How can a small helical protein grip a surface that mixes oily leucines, glycines with no side chain to offer, histidines and scattered charges? This site poses that problem. It belongs to an Fe-containing alcohol dehydrogenase-like C-terminal domain-containing protein from a marine sediment metagenome.

Target sequence: MLLGSLLAGMALGEAGVGAVHALAHVLGGRHGVGHGVANALFLPYVMAFNRIGCREKYAKVASLLGERVEGLSLDRASLAAVEAVRTLSDDLGIPQRLSDLGIPEDSLDLMAETSMQTQGRILANNPRVVSLSDAKRILREAY

Starting 65-residue minibinder: MIEDRIYSLEEIEELAEQGDVEAVKAAVRSNVENAEDSPASELNNMASYALARQFIKQKREEAEQ

Predicted starting complex, target first:
Amino acid sequence: MLLGSLLAGMALGEAGVGAVHALAHVLGGRHGVGHGVANALFLPYVMAFNRIGCREKYAKVASLLGERVEGLSLDRASLAAVEAVRTLSDDLGIPQRLSDLGIPEDSLDLMAETSMQTQGRILANNPRVVSLSDAKRILREAY
Amino acid sequence: MIEDRIYSLEEIEELAEQGDVEAVKAAVRSNVENAEDSPASELNNMASYALARQFIKQKREEAEQ
């Protein structure tokens, strides 16, 4: 069990690396949200964005999380990873929306701009290129 | 009673072996709330997520039988 959980944790962390950390740093810096809560909040939204460019990797993540992916298309299997994370975060009672934290909707564009201006090195590690419009879309979906 | 601290994977697995769904949830949530900005803390947090997901899913399936 422990080895399987470590492998899944590494895969899950890789699935969100880059954009999760970049957005979490900005959310923490601007609104004082704790690092772990911010990471957990952004994880499924960033995974949904990232999976478009690497469905096979995300299908593997789903399998490592215990989802039955046999017989599913790669698109559906990769989406199962995102849904597994959403369901778990809900089960744990973790805030899943920026509005749940009292973040003003009119600050989302500035947050996206700040992440592009200050988090470029971290964003470069993201498996998929993140444009300003992508960052804005992720934040609006997380609202 | 789950303390407000970071739990290791071994500690969470012990709670899971006891079958205590609520304790596992509380321990993993405590990890999220106390996570540090370091690779080791982030890996522990993500691995505890994966463990909890598998355990809760298993318990839900057992209850349906």

All structures and outcomes here are computed predictions, untested by experiment. Each variant applies swaps to the current lead, the best binder so far.

## Variant 1

Binder Glu13 touches target Leu2, Lys57 touches target Gly66, and Arg60 forms a salt bridge with target Asp91. Consider E13D+K57Q+R60K. Does it raise, lower or preserve binding?

Prediction: Preserves it, and the starting design stays. Asp13 keeps its contact, Gln57 only grazes the target, and Lys60 loses the salt bridge, which therefore seems dispensable.

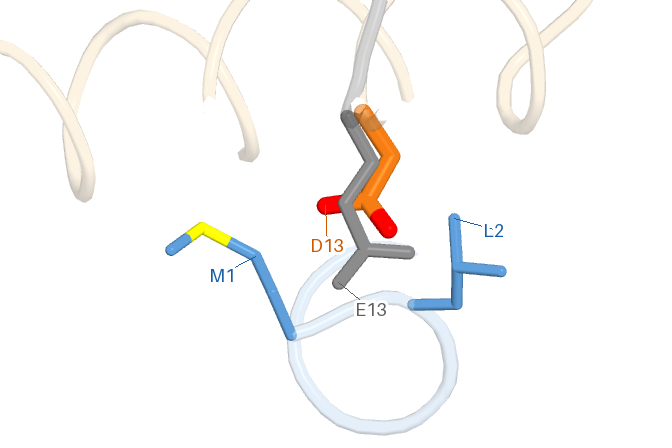
E13D beside target Met1 and Leu2, with the old side chain gray, the new one orange and target residues blue. Throughout, dashed lines are the polar contacts of just the one model drawn; only those that persist from model to model count as bonds in the text.

## Variant 2

In binder helix 3, Ala50 rests against target Ala8 and Lys57 against target Gly66. Is A50L+K57Y worth making?

Prediction: Probably not; binding is expected to fall. Leu50 additionally reaches target Leu12 and Leu65, while Tyr57 only brushes target Glu67. Leucine may crowd its space, though either swap could be responsible.

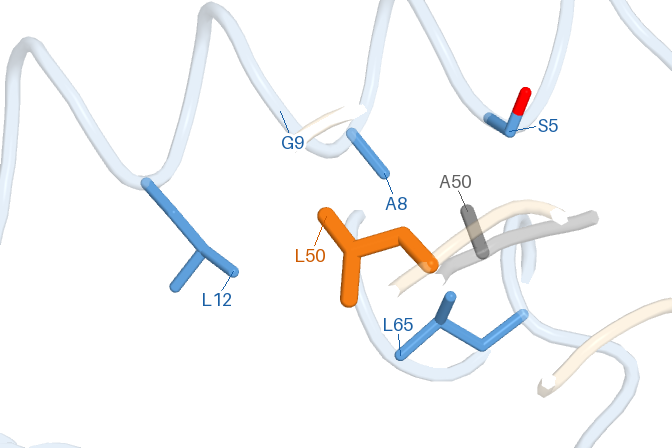
A50L among target Ala8, Leu12 and Leu65.

## Variant 3

Binder Tyr49, in helix 3, contacts target Leu12, Leu88, Leu92 and Ile94 and hydrogen-bonds to target Ser89. In which direction does Y49L push binding?

Prediction: Upward, making this the current lead. Leu49 keeps only target Leu88, but binder Leu43 now meets target Leu6, and binder Ile56 meets target Asp91. Removing the bulky ring may let the helix settle better.

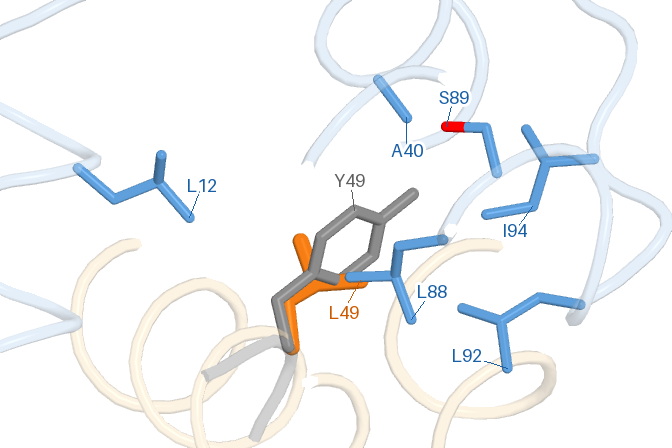
Y49L among target Leu12, Leu88, Ser89, Leu92 and Ile94.

## Variant 4

Binder Glu33 grazes target Val37, and binder Gln54 grazes target Leu64 and Leu65. Does E33Y+Q54R make a better or a worse binder?

Prediction: A better binder, and both swaps are carried forward. Tyr33 lies against target Val37. Arg54 contacts target Gly4 and Leu65 and hydrogen-bonds to the target backbone at Leu64. Both appear to firm up loose contacts, so neither gets sole credit.

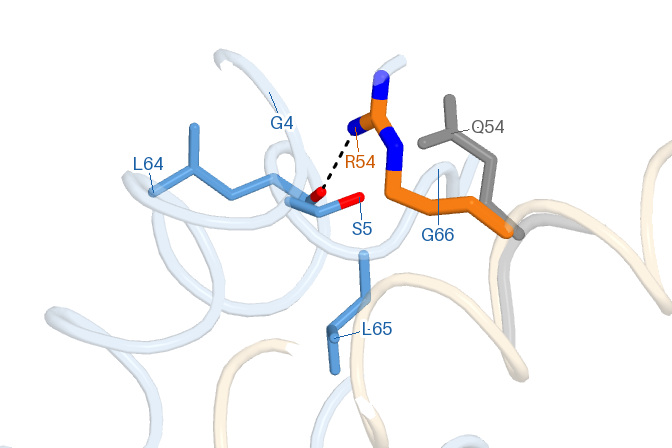
Q54R near target Gly4, Leu64 and Leu65.

## Variant 5

Binder Lys25 touches target Leu92, Glu42 hydrogen-bonds to target His35, and Asn45 has no steady partner. Which way does affinity move with K25I+E42D+N45L?

Prediction: Upward, and all three join the current lead. Ile25 keeps the leucine contact, Asp42 bonds to target His21 and His35, and Leu45 skims target Gly36. Binder Val32 gains a backbone hydrogen bond with target Val37. Together, the shorter acid and oilier side chains may allow a closer fit.

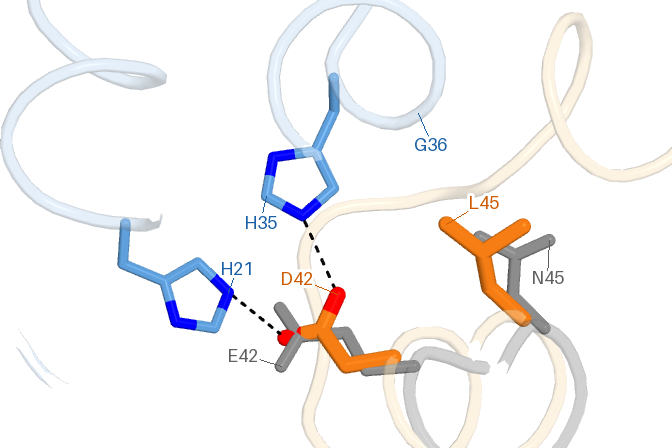
E42D+N45L near target His21, His35 and Gly36.

## Variant 6

Binder Glu13 touches target Met1 and Leu2, bonding to the latter's backbone. Binder Leu43 contacts target Leu6 and Met10, and Lys57 contacts target Gly66 and Glu67. Should E13M+L43Q+K57Y leave binding intact or change it?

Prediction: Change it, for the worse. Met13 loses the hydrogen bond and Gln43 the hydrophobic contacts. New bonds from Tyr57 to target Thr87 and Asp91 apparently do not compensate.

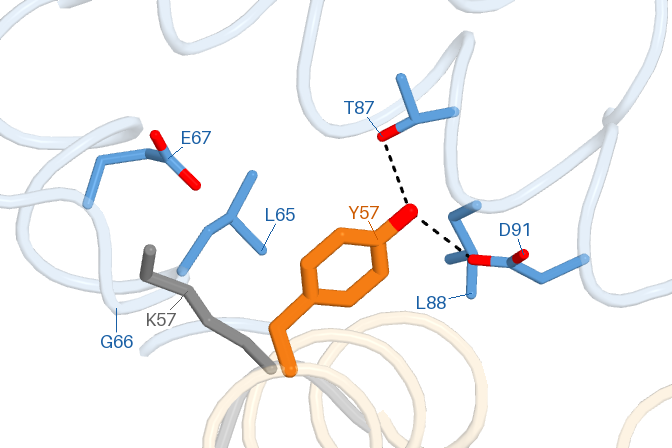
K57Y with target Gly66, Glu67, Thr87 and Asp91.

## Variant 7

Binder Ile25 touches target Leu92, while binder Met46 spans target Gly9, Leu12, Gly13 and Leu43. Consider I25L+M46S. Does it raise, lower or preserve binding?

Prediction: Preserves it, so the current lead stands. Leu25 touches target Asp91 and Leu92, and Ser46 hydrogen-bonds to the backbone of target Gly9. These gains may offset the lost methionine packing.

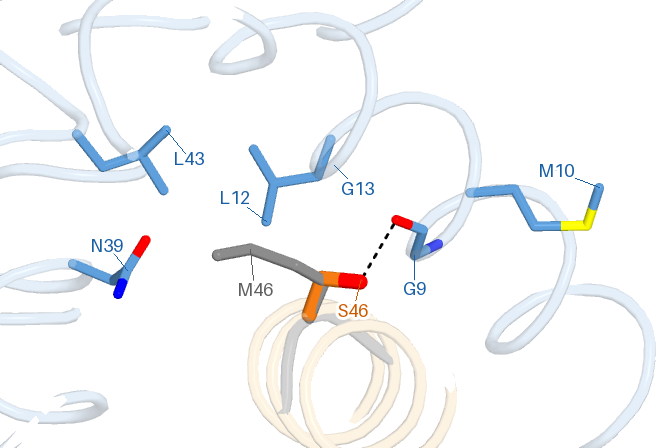
M46S facing target Gly9, Leu12, Gly13 and Leu43.

## Variant 8

Binder Leu49 sits against target Leu88. Is its isomer, through L49I, worth trying?

Prediction: Probably not; binding is expected to fall steeply. Ile49 keeps that contact, but binder Asp42 loses target His21 and binder Ile56 loses target Asp91. Isoleucine branches next to the backbone, which may disturb how the helix sits.

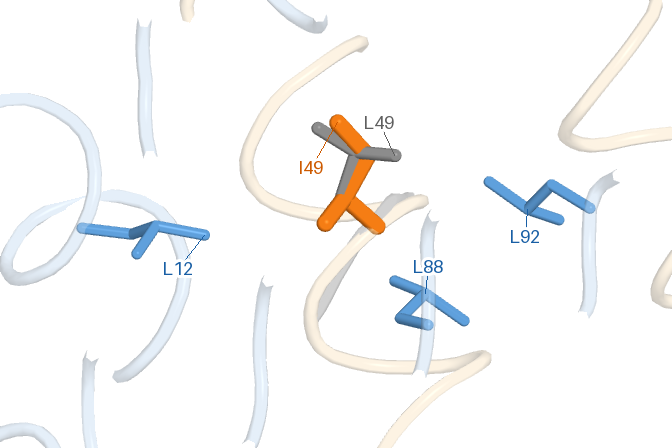
L49I beside target Leu12, Leu88 and Leu92.

## Variant 9

Binder Leu43 contacts target Leu6 and Met10, and Lys57 lies along target Gly66 and Glu67. In which direction does L43G+K57R push binding?

Prediction: Nowhere; it stays put, and neither swap is kept. Gly43 loses its contacts, while Arg57 bonds to the backbone of target Gly66 and pairs with target Glu67, close to the like charge of target Arg68. Gains and losses may cancel.

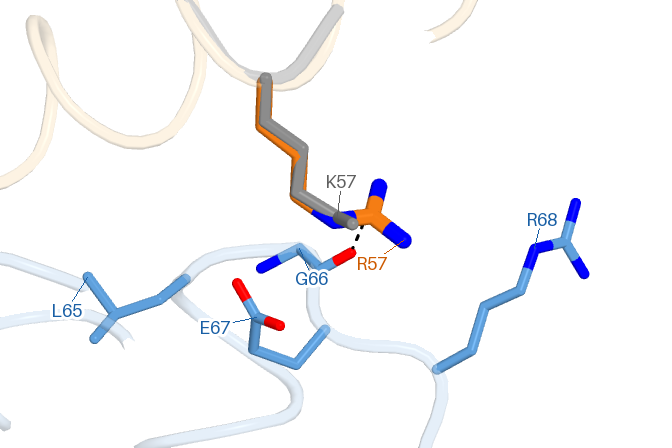
K57R beside target Gly66, Glu67 and Arg68.

## Variant 10

Binder Val21 has no steady target contact, Asp42 bonds to target His21 and His35, and Leu45 skims target Gly36. Does V21E+D42E+L45N make a better or a worse binder?

Prediction: A far worse binder. The pose shifts, Glu42 leaves the histidines for target Gly36, Asn39 and Ala40, and binder Val32 loses its backbone bond. Neither Glu21 nor Asn45 engages the target, so their hydrophobic predecessors may support the binder's own fold.

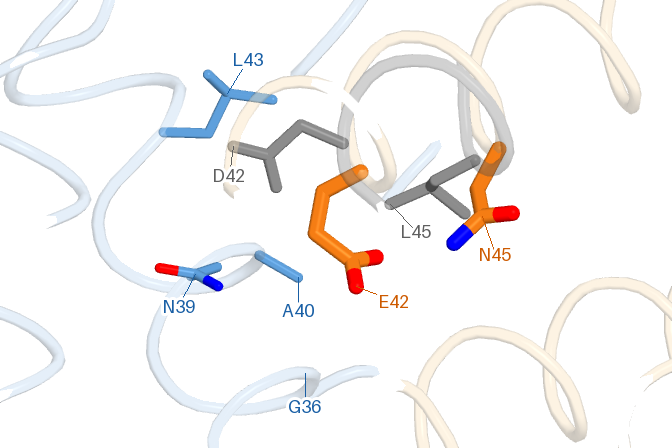
D42E+L45N near target Gly36, Asn39 and Ala40, with the old binder laid onto the new pose.

## Variant 11

Binder Leu9, in helix 1, touches target Leu2, Ser5 and Leu6, while Ala52 brushes target Leu88. Should L9E+A52G leave binding intact or change it?

Prediction: Leave it intact, with no change of lead. Glu9 gives up target Leu2 but bonds to the backbone of target Leu6, perhaps an even trade. Gly52 remains marginal to the interface.

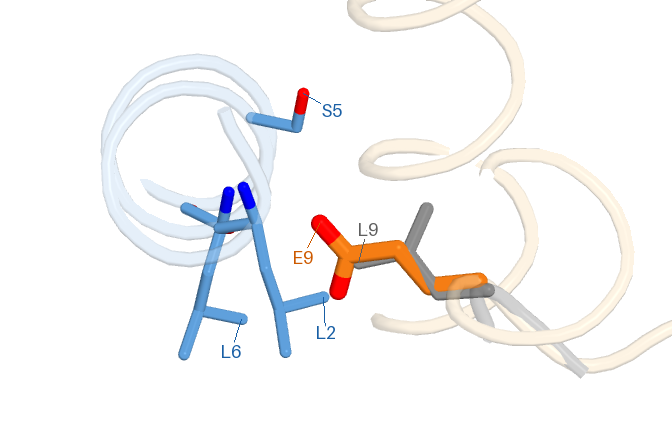
L9E beside target Leu2, Ser5 and Leu6.

## Variant 12

Binder Asp42 bridges target His21 and His35. Consider D42E alone. Does it raise, lower or preserve binding?

Prediction: Preserves it, and Asp42 stays. Glu42 bonds only to target His35, which seems sufficient. The acid's length alone therefore probably explains neither variant 5 nor variant 10.

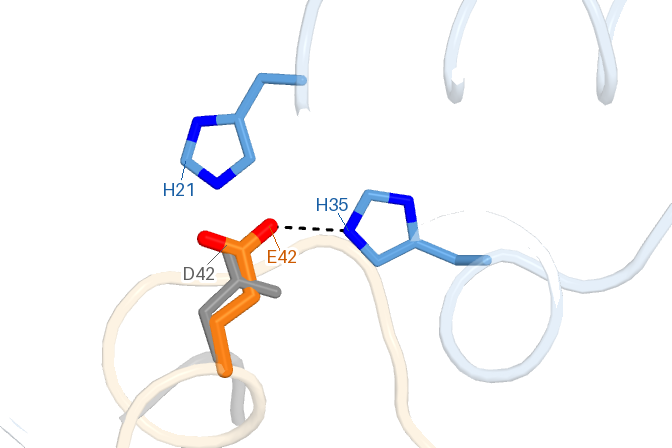
D42E with target His21 and His35.

## Variant 13

Binder Glu13 engages target Met1 and Leu2, Ala52 brushes target Leu88, and Gln58 grazes target Met1. Is E13W+A52Y+Q58W worth making?

Prediction: Probably not; a large drop is expected. Trp13 loses the bond to the target backbone, Trp58 finds no steady partner, and Tyr52 meets target Leu88, Asp91 and Leu92. Binder Leu9, Met46 and Ile56 shed contacts, suggesting that the added bulk disrupts the fit.

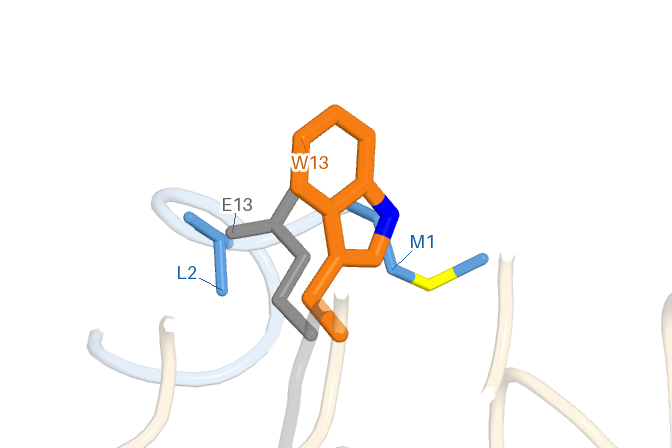
E13W beside target Met1 and Leu2.

## Variant 14

Binder Arg53 contacts target Leu65, Ala84 and Leu88 and forms a salt bridge with target Glu67. Binder Arg54 engages target Gly4, Leu65 and the Leu64 backbone. In which direction does R53M+R54A push binding?

Prediction: Downward. Met53 keeps the hydrophobic contacts and adds target Val85, but loses the salt bridge, and Ala54 disengages. Either loss could account for the decline.

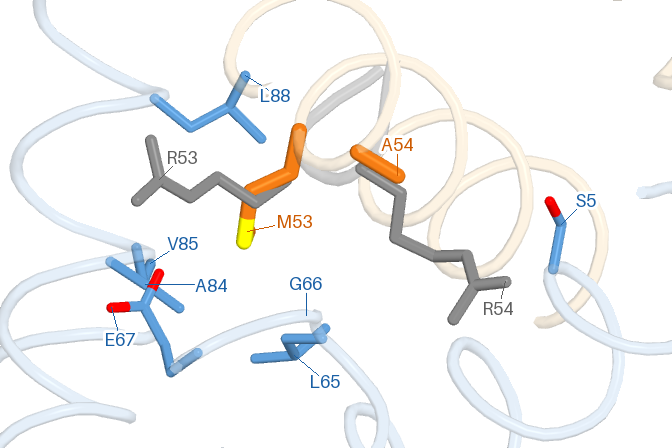
R53M+R54A near target Leu65, Glu67, Ala84, Val85 and Leu88.

## Variant 15

Binder Arg29, in helix 2, lightly touches target Leu92, Gly93 and Ile94, and Ala47 meets target Leu6. Does R29M+A47K make a better or a worse binder?

Prediction: A worse binder. Met29 settles on target Leu92 and Ile94, and Lys47 keeps target Leu6. However, binder Val32 loses target Ile94 and binder Leu43 loses target Leu6, so the newcomers may displace their neighbours.

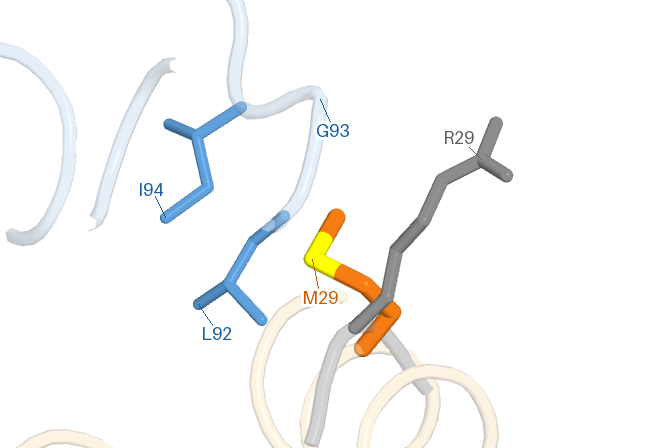
R29M beside target Leu92, Gly93 and Ile94.

## Variant 16

Binder Ala16 has no steady partner, Tyr33 touches target Val37, and Lys57 touches target Gly66 and Glu67. Which way does affinity move with A16M+Y33F+K57H?

Prediction: Downward. Met16 grazes target Met1, Phe33 keeps the valine contact, and His57 bonds to the backbone of target Gly66 but leaves Glu67. These contacts offer no clear explanation.

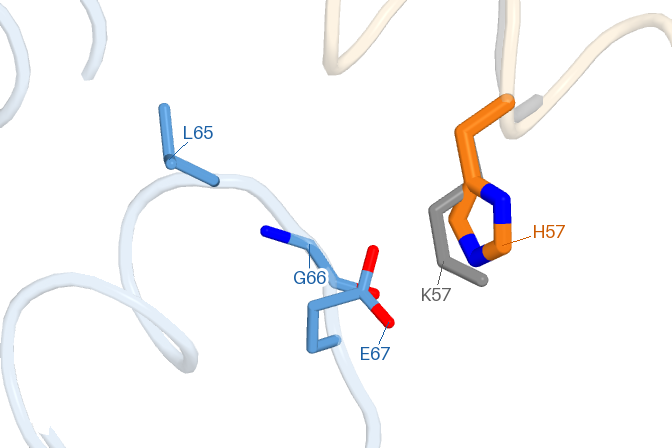
K57H near target Leu65, Gly66 and Glu67.

## Variant 17

Binder Arg29 only skims target Leu92, Gly93 and Ile94. Should R29F leave binding intact or change it?

Prediction: Change it, much for the worse. Phe29 lies against target Gly93 and Ile94, so the contacts do not explain the loss. Taken with variant 15, it hints that charge or polarity matters here.

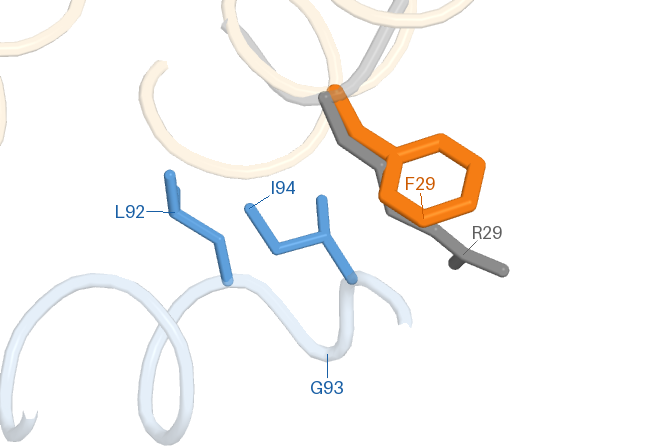
R29F beside target Leu92, Gly93 and Ile94.

## Variant 18

Ala35, in a binder loop, brushes target His35 and Gly36, while binder Ile56 touches target Asp91. Consider A35H+I56V. Does it raise, lower or preserve binding?

Prediction: Lowers it sharply. The new histidine presses against the same target residues, and Val56 scarcely reaches its partner. Binder Asp42 loses its histidine bonds and binder Val32 its backbone bond, suggesting that extra bulk in the loop pries this polar network apart.

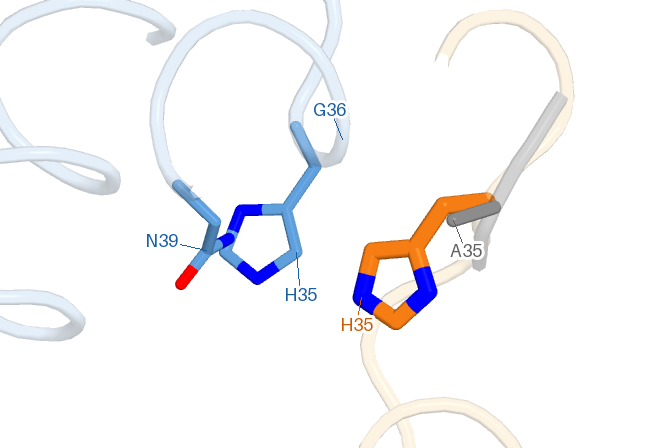
Binder swap A35H near target His35, Gly36 and Asn39.

## Variant 19

Binder Arg53 pairs with target Glu67 amid hydrophobic contacts, and Arg54 bonds to the backbone of target Leu64. Is R53W+R54M worth making?

Prediction: Probably not; binding is expected to fall. Trp53 adds target Thr87 but replaces the salt bridge with a hydrogen bond. Met54 touches target Ser5 and Leu65 without the backbone bond, and binder Leu9 loses target Leu2 and Leu6. Again, packing seems a poor substitute for the arginine pair.

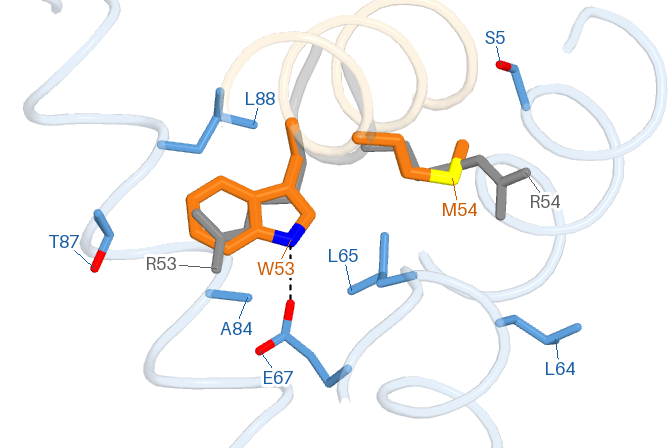
R53W+R54M among target Ser5, Leu64, Leu65, Glu67 and Thr87.

## What does this target want from a binder?

The best design is variant 5, carrying K25I+E33Y+E42D+N45L+Y49L+Q54R. It is predicted to bind far better than the start, with a confidently modelled interface.

Final sequence: MIEDRIYSLEEIEELAEQGDVEAVIAAVRSNVYNAEDSPASDLNLMASLALARRFIKQKREEAEQ

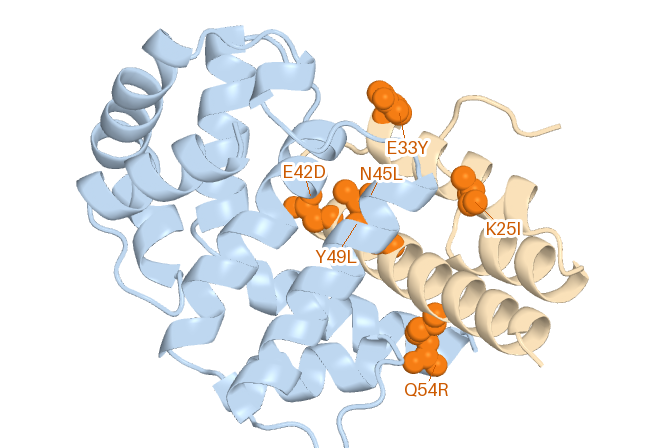
The final complex, with the target pale blue, the binder pale orange and side chains that differ from the start as orange spheres.

The predictions favor an interface carried mainly by binder helix 3. The clearest preference is for leucine at 49, over tyrosine and especially isoleucine. Either acid serves at 42, facing the target's histidines. Grouped swaps support, less directly, arginines at 53 and 54 for target Glu67 and the nearby backbone, aliphatic residues at 25 and 45, and tyrosine at 33 against target Val37.

The predictions also favor keeping binder Arg29, despite its light contact, and probably small residues at 35, 47, 50 and 52. Binder positions 9, 46 and 60 appear more forgiving. The things to avoid are phenylalanine at 29, bulk beside the histidine network, and extra hydrophobic contact gained at the cost of the existing fit.